Substitutions in a nanobody against photoactive yellow protein

The target was photoactive yellow protein from Rhodovibrio: MTAIDFGDPNLATRLDAMPQEQLDALPFGILKLDSAGRIVGYNRIESEIVEIDFARRINHNFFTEIAPCMDNPFFRGRFEEGIQEGGLALDFEFETDMDPRADHIRVRMLTSNTPNQYWVAIKRL

The starting nanobody, numbered sequentially like the target, was: QVQLQESGGGLVQAGGSLRLSCAASGTILSIEIMGWYRQAPGKEREFVAAIGSRGKEHYADSVKGRFTISRDNAKNTVYLQMNSLKPEDTAVYYCAVLLRPAGAPFESLYWGQGTQVTVSS

Backbone model:
């Protein structure tokens, strides 16, 4: 198995080619959202880290129903602006934890080759 | 390195106004978003307002129509004009800036040290 680096410039292409088993083997979190922010994909690592059964949350809005700490201009706003501008290719740090302990993550938001679907890759720092 | 300097807080009567400012300094390649969060005692930090590099403004529902955000790109400074202040607006206000330092491979989030706003009834 070839290791996938989070910073890989071809990350979106690689993710697009992975069946679920390979997504679940990644050492970082994966979500796939539609243009409205509804969950259309995920991997096991993300479900386990955040303790959310994403299989039961398909088509739920990620920002308003799952992660309100990301429902702001510094995360959701980046997602929406990129879609309005024709695509996502973002790589940024975010502080996700609105509870007593701050949690720093690196986020990549990438257009998928599936129309109106977008990868959100999350690496805990 | 990158530093944020907030100013403009203080004590004001209900119905009054304050203007906050936050200047980013250091070796900065680009600034994507500048904005403000606030935290009242015993509460979680909450979003207040933000402005993107192209000038798009975002406001929390609780401050819409009373607060105005603006940005001076030449000075790397964001301003928050707070009008019609209420006791509920009492909090420490934190500048938040998403920017890319020179030489960095990705954008980082920086926080100011906070400025106290107290609105008396």
């Amino acid at each position: 198995m070839t290791a996938i680096d989070f910073g890989d410039p071809n990350l979106a292409t690689r993710l697009d080619a992975m069946p679920q088993e390979q997504l679940d083997a990644l050492p970082f979190g994966i979500l796939k959202l539609d243009s409205a922010g509804r969950i259309v994909g995920y991997n096991r690592i993300e479900s386990e880290i955040v303790e959310i059964d994403f299989a039961r949350r398909i088509n739920h809005n990620f920002f308003t129903e799952i992660a309100p700490c990301m429902d702001n201009p510094f995360f959701r706003g980046r997602f929406e602006e990129g879609i309005q501008e024709g695509g996502l290719a973002l790589d940024f740090e975010f502080e996700t934890d609105m509870d007593p302990r701050a949690d720093h993550i690196r986020v990549r938001m990438l257009t998928s080759n599936t129309p109106n679907q977008y990868w959100v890759a999350i690496k805990r720092l | 390195q990158v530093q944020l300097q907030e100013s403009g807080g203080g004590l004001v009567q209900a119905g009054g106004s304050l203007r906050l400012s936050c200047a980013a300094s250091g070796t900065i390649l680009s600034i994507e978003i500048m904005g403000w969060y606030r935290q009242a005692p015993g509460k979680e930090r909450e979003f207040v307002a933000a402005i993107g590099s192209r000038g798009k403004e975002h406001y929390a529902d609780s401050v819409k129509g009373r607060f105005t955000i603006s940005r001076d790109n030449a000075k790397n400074t964001v301003y928050l004009q707070m009008n019609s202040l209420k006791p509920e607006d009492t909090a420490v206000y934190y500048c938040a800036v998403l920017l890319r330092p020179a030489g960095a491979p990705f954008e980082s989030l920086y926080w100011g040290q906070g400025t106290q706003v107290t609105v008396s009834s």

All structures and binding effects described here were computed, not measured.

With F106W/E107L in CDR3, binding was expected to decrease relative to the starting design. Binder F106 had packed against target D91, F92, E93 and R106, whereas tryptophan kept only D91. Binder E107 had formed a salt bridge with target R78 and backbone hydrogen bonds with D91 and E93, and leucine only grazed these residues. Either loss could have been responsible.

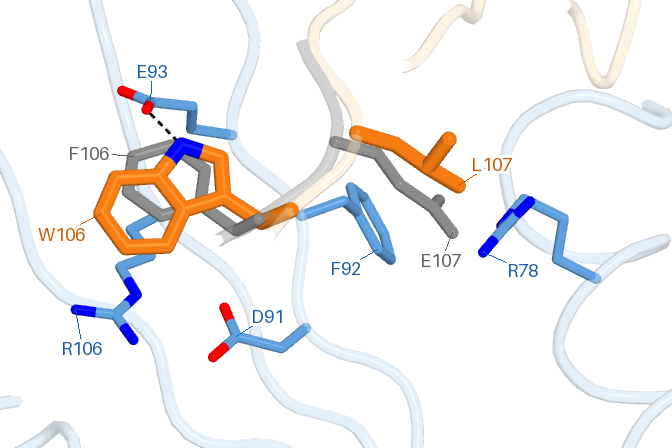
F106W/E107L by target R78, D91, F92, E93 and R106, with old side chains gray, new ones orange and target residues blue. Only one of the repeated predictions is pictured each time, with dashes for its possible hydrogen bonds; only those that persist from model to model count as bonds in the text.

The E107D variant was predicted to match the starting design, which remained the working design. Aspartate kept the salt bridge to target R78, both backbone hydrogen bonds and the packing on F92, suggesting that a shorter acid could do the same job. Binder E32 also paired with R78.

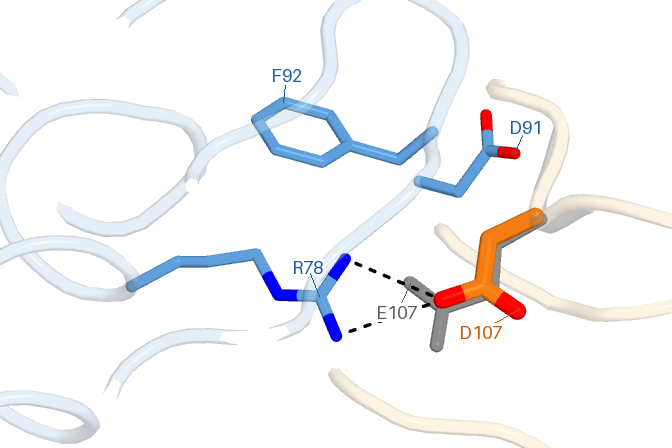
E107D by target R78, D91 and F92.

For L98Q/F106K, modelled affinity worsened sharply. Binder L98 had packed on target F74 and R78. Glutamine kept F74 and hydrogen-bonded to the E93 backbone, but lost R78. Lysine at binder 106 formed a salt bridge with target E93, yet gave up D91 and F92 and brought a positive charge near target R106. The new polar bonds apparently could not repay the lost packing and likely repulsion.

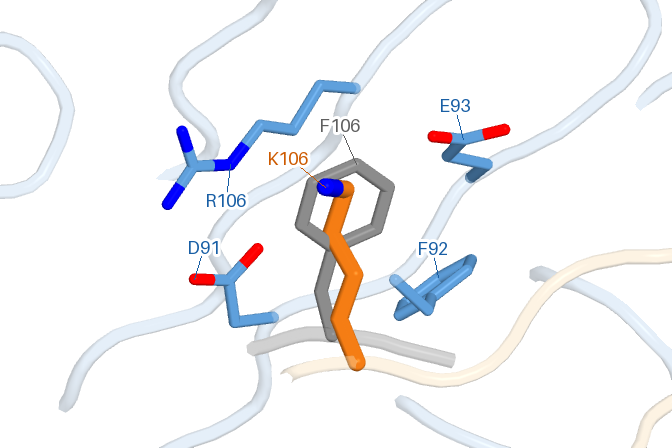
F106K by target D91, F92, E93 and R106.

L98K/L109T was also expected to decrease binding. The lysine lay against target F74 and F92 and bonded to the E93 backbone, placing a charge beside aromatic rings. Threonine lost the packing of binder L109 on target F74 and E95, and binder W111 lost its hydrogen bond to E95. Both substitutions may have made this patch too polar.

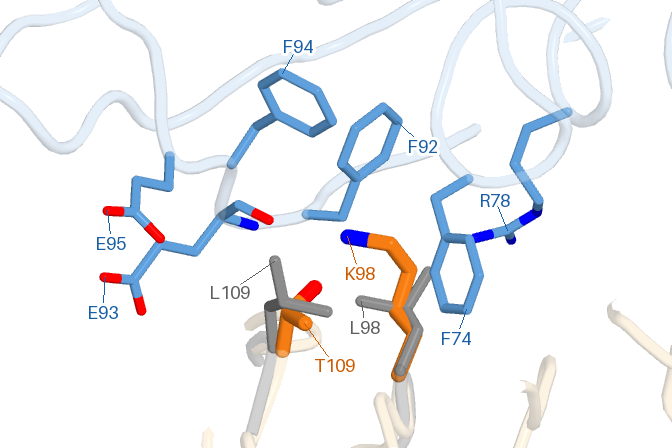
L98K/L109T by target F74, R78 and F92 through E95.

Against M34P/S108G, the working design was predicted to be much the better binder. The variant could not be placed reliably on the target, so its contacts were unknown. Binder M34 had only brushed target F74, while S108 had hydrogen-bonded to E93. Proline might have distorted the strand following the CDR1 loop, or glycine might have loosened CDR3.

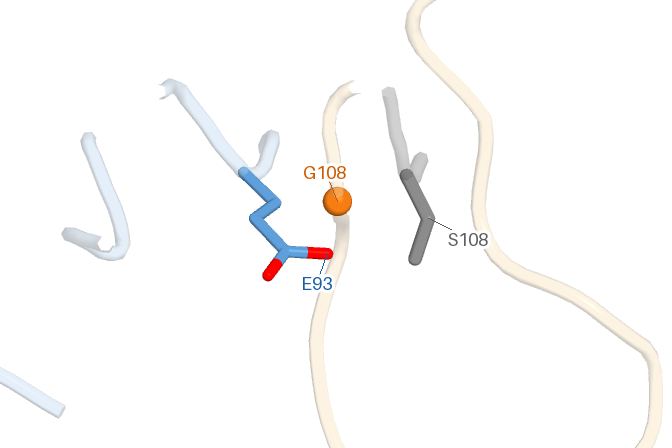
S108G by target E93, with the variant laid onto the earlier design's pose.

With P105K/E107D, computed affinity was maintained, and the working design stood. Binder position 105 made only glancing contact with target D91 as either proline or lysine, so the added charge found no salt bridge. Aspartate again preserved the contacts of binder E107.

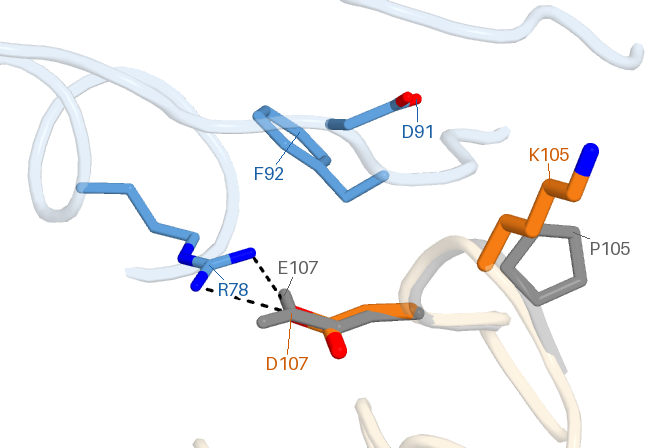
P105K/E107D by target R78, D91 and F92.

F106Y was expected to increase binding, and it became the working design. The tyrosine packed on target D91 and R106, though the contacts phenylalanine had made with F92 and E93 were absent from this model. The contacts therefore did not explain the gain. A ring bearing a hydroxyl plausibly suited these charged surroundings better than a bare one.

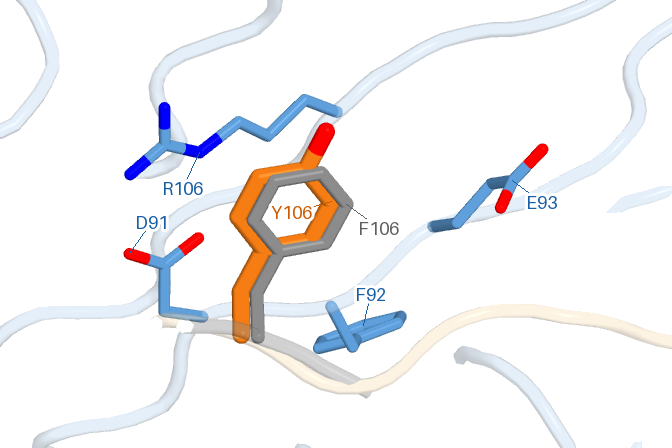
F106Y by target D91, F92, E93 and R106.

The E107Y variant was predicted to bind less well than the working design. Tyrosine retained the backbone hydrogen bonds to target D91 and E93, but lost the R78 salt bridge and the packing on F92. A salt bridge between binder R45 and target E95 also disappeared. Since aspartate had been tolerated, the negative charge at binder 107 probably mattered beyond the backbone pairing.

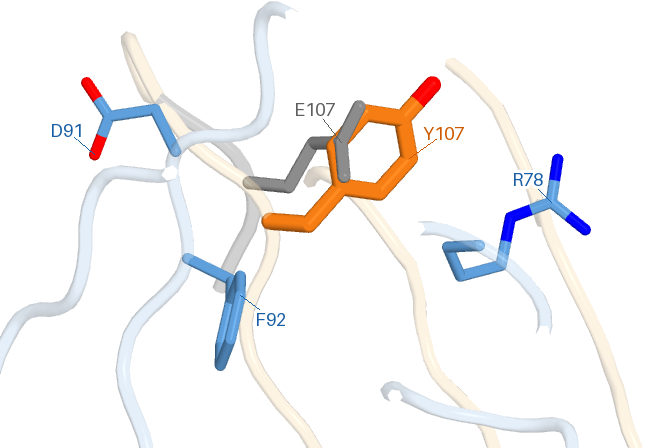
E107Y by target R78, D91 and F92.

For G35R/R54N, modelled affinity fell steeply, and no trustworthy complex emerged. Binder G35 had sat just within reach of target F74, where an arginine may have had no room. In CDR2, asparagine removed the charge with which R54 had paired with target E85. The two effects could not be separated.

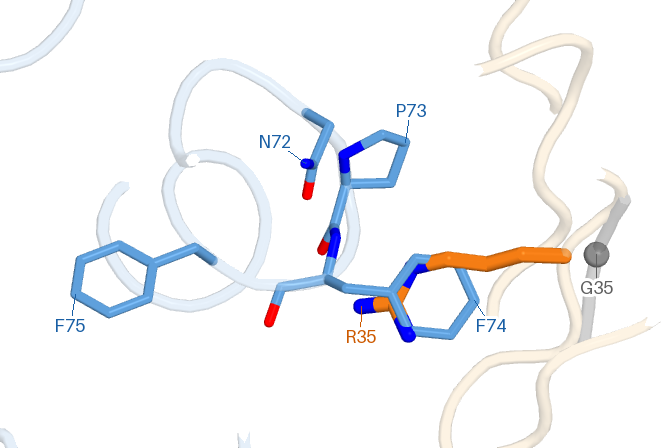
G35R by target N72, P73, F74 and F75, with the variant laid onto the earlier design's pose.

With E32D/S53D, binding was expected to stay level, and neither substitution was kept. In CDR1, E32 had only skimmed target R78, whereas aspartate packed against it and formed a salt bridge. Binder S53 had made no lasting contact, and its replacement put an acid near target E81. Attraction and repulsion may have cancelled, although other contacts shifted too, including the loss of binder Y37's hydrogen bond to target N72.

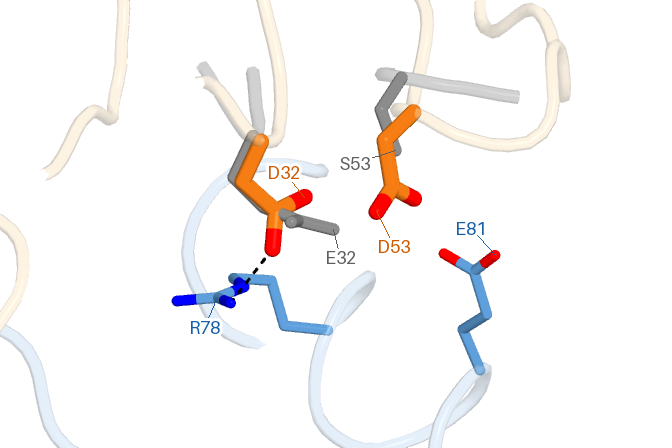
E32D/S53D by target R78 and E81.

H58Y/L98M was predicted to outperform the working design, and both substitutions were carried forward. Tyrosine at binder 58 packed on target P73, as histidine had. Binder L98 had by then been touching target F74 and F92, and methionine kept only F92. Binder I33 moved from target R78 to P73, and two hydrogen bonds elsewhere were lost. These contacts offered no clear reason for the gain, and neither substitution could be credited alone.

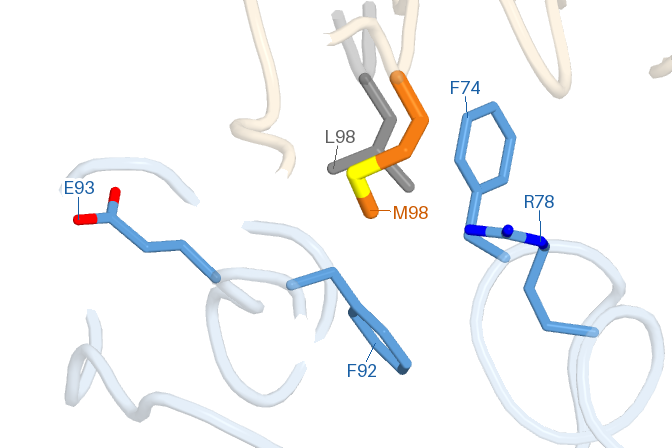
L98M by target F74, R78, F92 and E93.

For Y106S, computed affinity worsened greatly. In the current working design, binder Y106 packed on target D91, F92, E93 and R106 and hydrogen-bonded to E93. Serine reached only D91. A hydroxyl without the ring was apparently too small to cover this stretch of target strand.

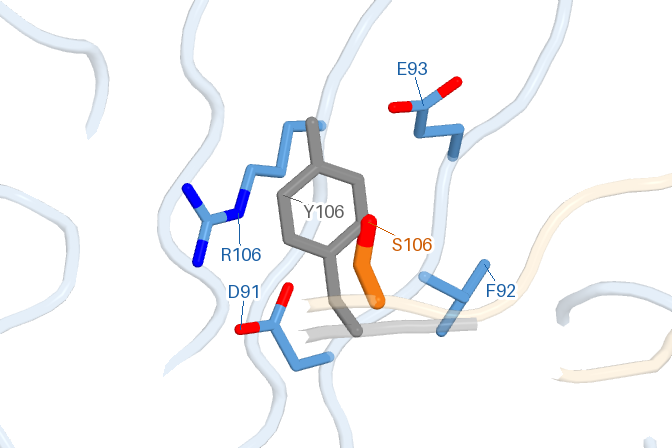
Y106S by target D91, F92, E93 and R106.

Y58F/E107D was expected to decrease binding. Phenylalanine still packed on target P73, and aspartate preserved the contacts of binder E107. Binder E32 gained a salt bridge with target R78, and binder R100 bonded to the target's D91 backbone. Nothing in these contacts accounted for the decline, though the earlier tolerance of E107D pointed toward Y58F.

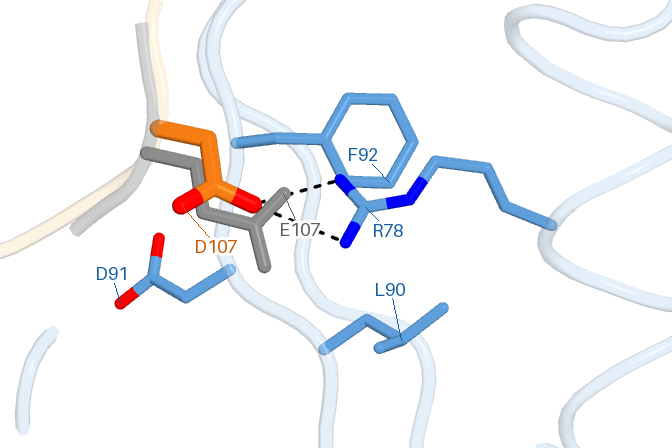
E107D by target R78, L90, D91 and F92.

Against Y58F alone, the working design was predicted to be the better binder by a wide margin. The ring kept target P73 and even added G77, so lost packing was an unlikely cause. The only chemical difference was the missing hydroxyl, which implied that this group mattered at binder 58. Why the drop was larger without E107D remained unclear.

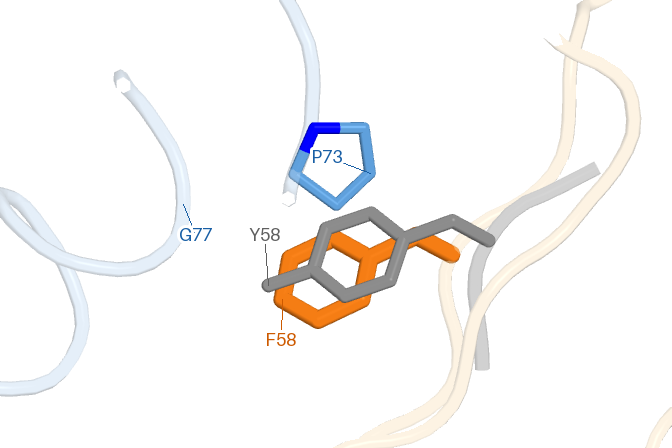
Y58F by target P73 and G77.

With G35D/R54W, modelled affinity worsened severely, and the binder found no dependable position on the target. Aspartate introduced a charge where binder G35 had lain close to target F74. Tryptophan could not reproduce the salt bridge between binder R54 and target E85. As before, the two positions changed together, so either might have been the sensitive one.

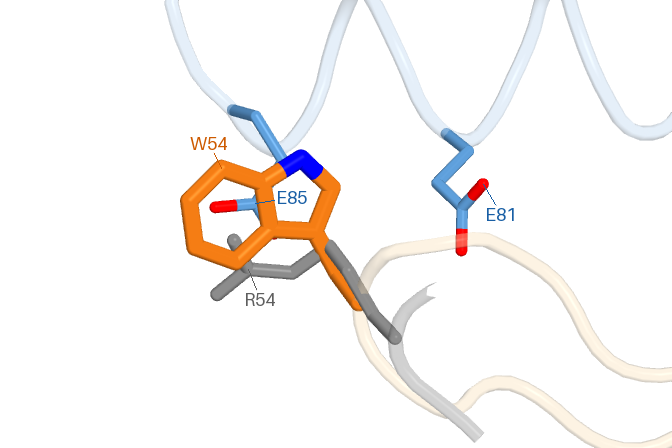
R54W by target E81 and E85.

E32D/L99I was expected to increase binding, and it became the working design. Binder E32 had packed on target R78, and aspartate added a salt bridge, while neighbouring I33 regained its own contact with R78. Binder position 99 had no steady target contact with either side chain. The salt bridge was the visible explanation, but isoleucine might have helped indirectly by shaping CDR3.

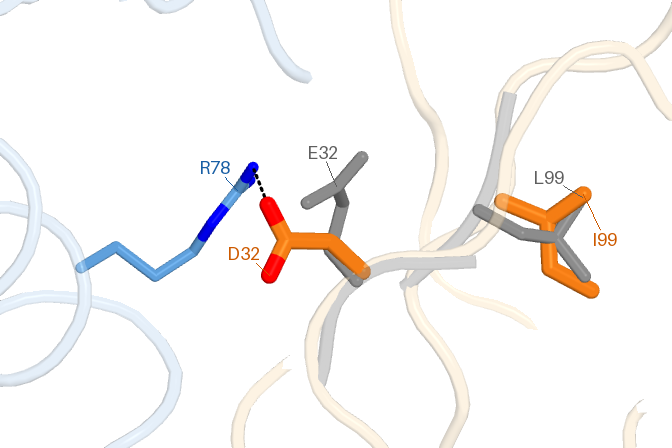
E32D/L99I by target R78.

The D32R/L109M variant was predicted to fall far behind the working design. Arginine at binder 32 replaced the salt bridge to target R78 with a pairing of like charges. Binder L109 had packed on target F74, E95 and M98, whereas methionine kept only F74, and binder W111 lost its hydrogen bond to E95. The charge reversal seemed the likelier cause, though it was not isolated.

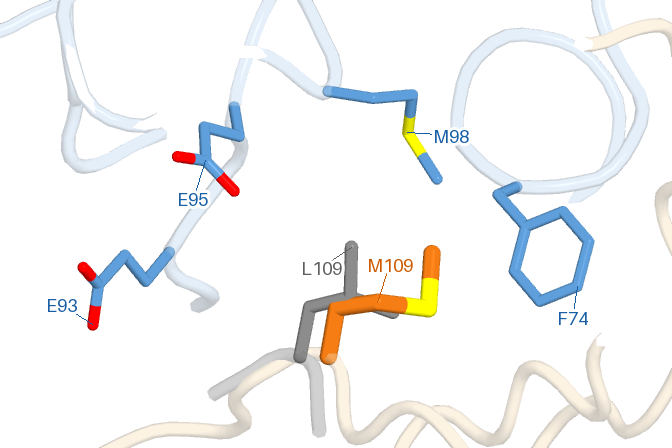
L109M by target F74, E93, E95 and M98.

For L109I, computed affinity was maintained, and leucine was retained. Isoleucine also kept only target F74, and binder W111 again lost its bond to E95. That these losses were tolerated suggested F74 was the important contact for binder 109, and strengthened the suspicion of D32R in the previous variant.

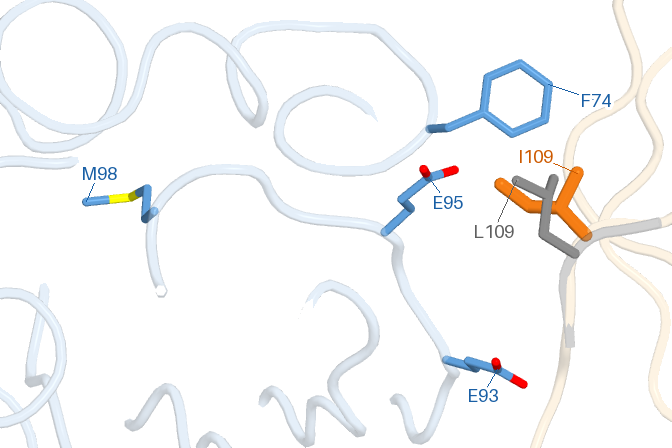
L109I by target F74, E93, E95 and M98.

The best design overall carried E32D/H58Y/L98M/L99I/F106Y and was predicted to bind far better than the starting nanobody, with a confidently modelled interface.

Its sequence was: QVQLQESGGGLVQAGGSLRLSCAASGTILSIDIMGWYRQAPGKEREFVAAIGSRGKEYYADSVKGRFTISRDNAKNTVYLQMNSLKPEDTAVYYCAVMIRPAGAPYESLYWGQGTQVTVSS

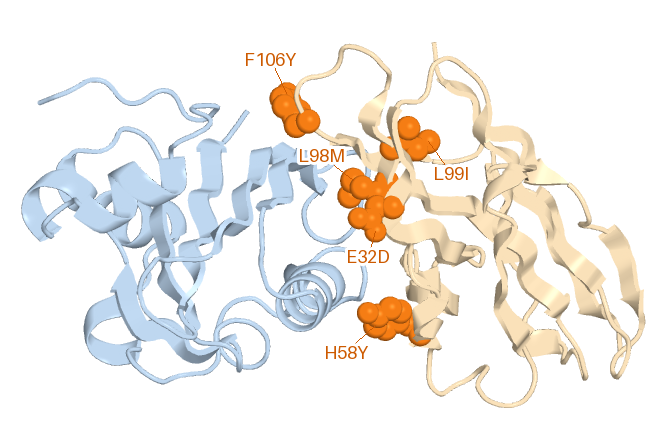
The final complex, with the target pale blue, the binder pale orange and the side chains that differ from the start as orange spheres.

The predictions favored acids at binder 32 and 107 facing target R78, with 107 also pairing through its backbone with target D91 and E93. They favored tyrosine at binder 106, across target D91, F92, E93 and R106, and at binder 58, where in the final model it packed on target P73 and hydrogen-bonded to E81, a plausible reason for the hydroxyl's value. Around target P73, F74 and F92 they favored nonpolar surface, supplied by binder I33, Y37, F47, A50, A96, M98 and leucine or isoleucine at 109.

The predictions disfavored removing the acid at binder 107, shrinking 106 or dropping the hydroxyl at 58. On the weaker evidence of paired substitutions, they also argued against positive charge near target R78 or R106 and polar side chains at binder 98 and 109. Binder M34, G35, S108 and R54, the partner of target E85, appeared safest left alone, since every variant that altered them lost a reliable predicted complex.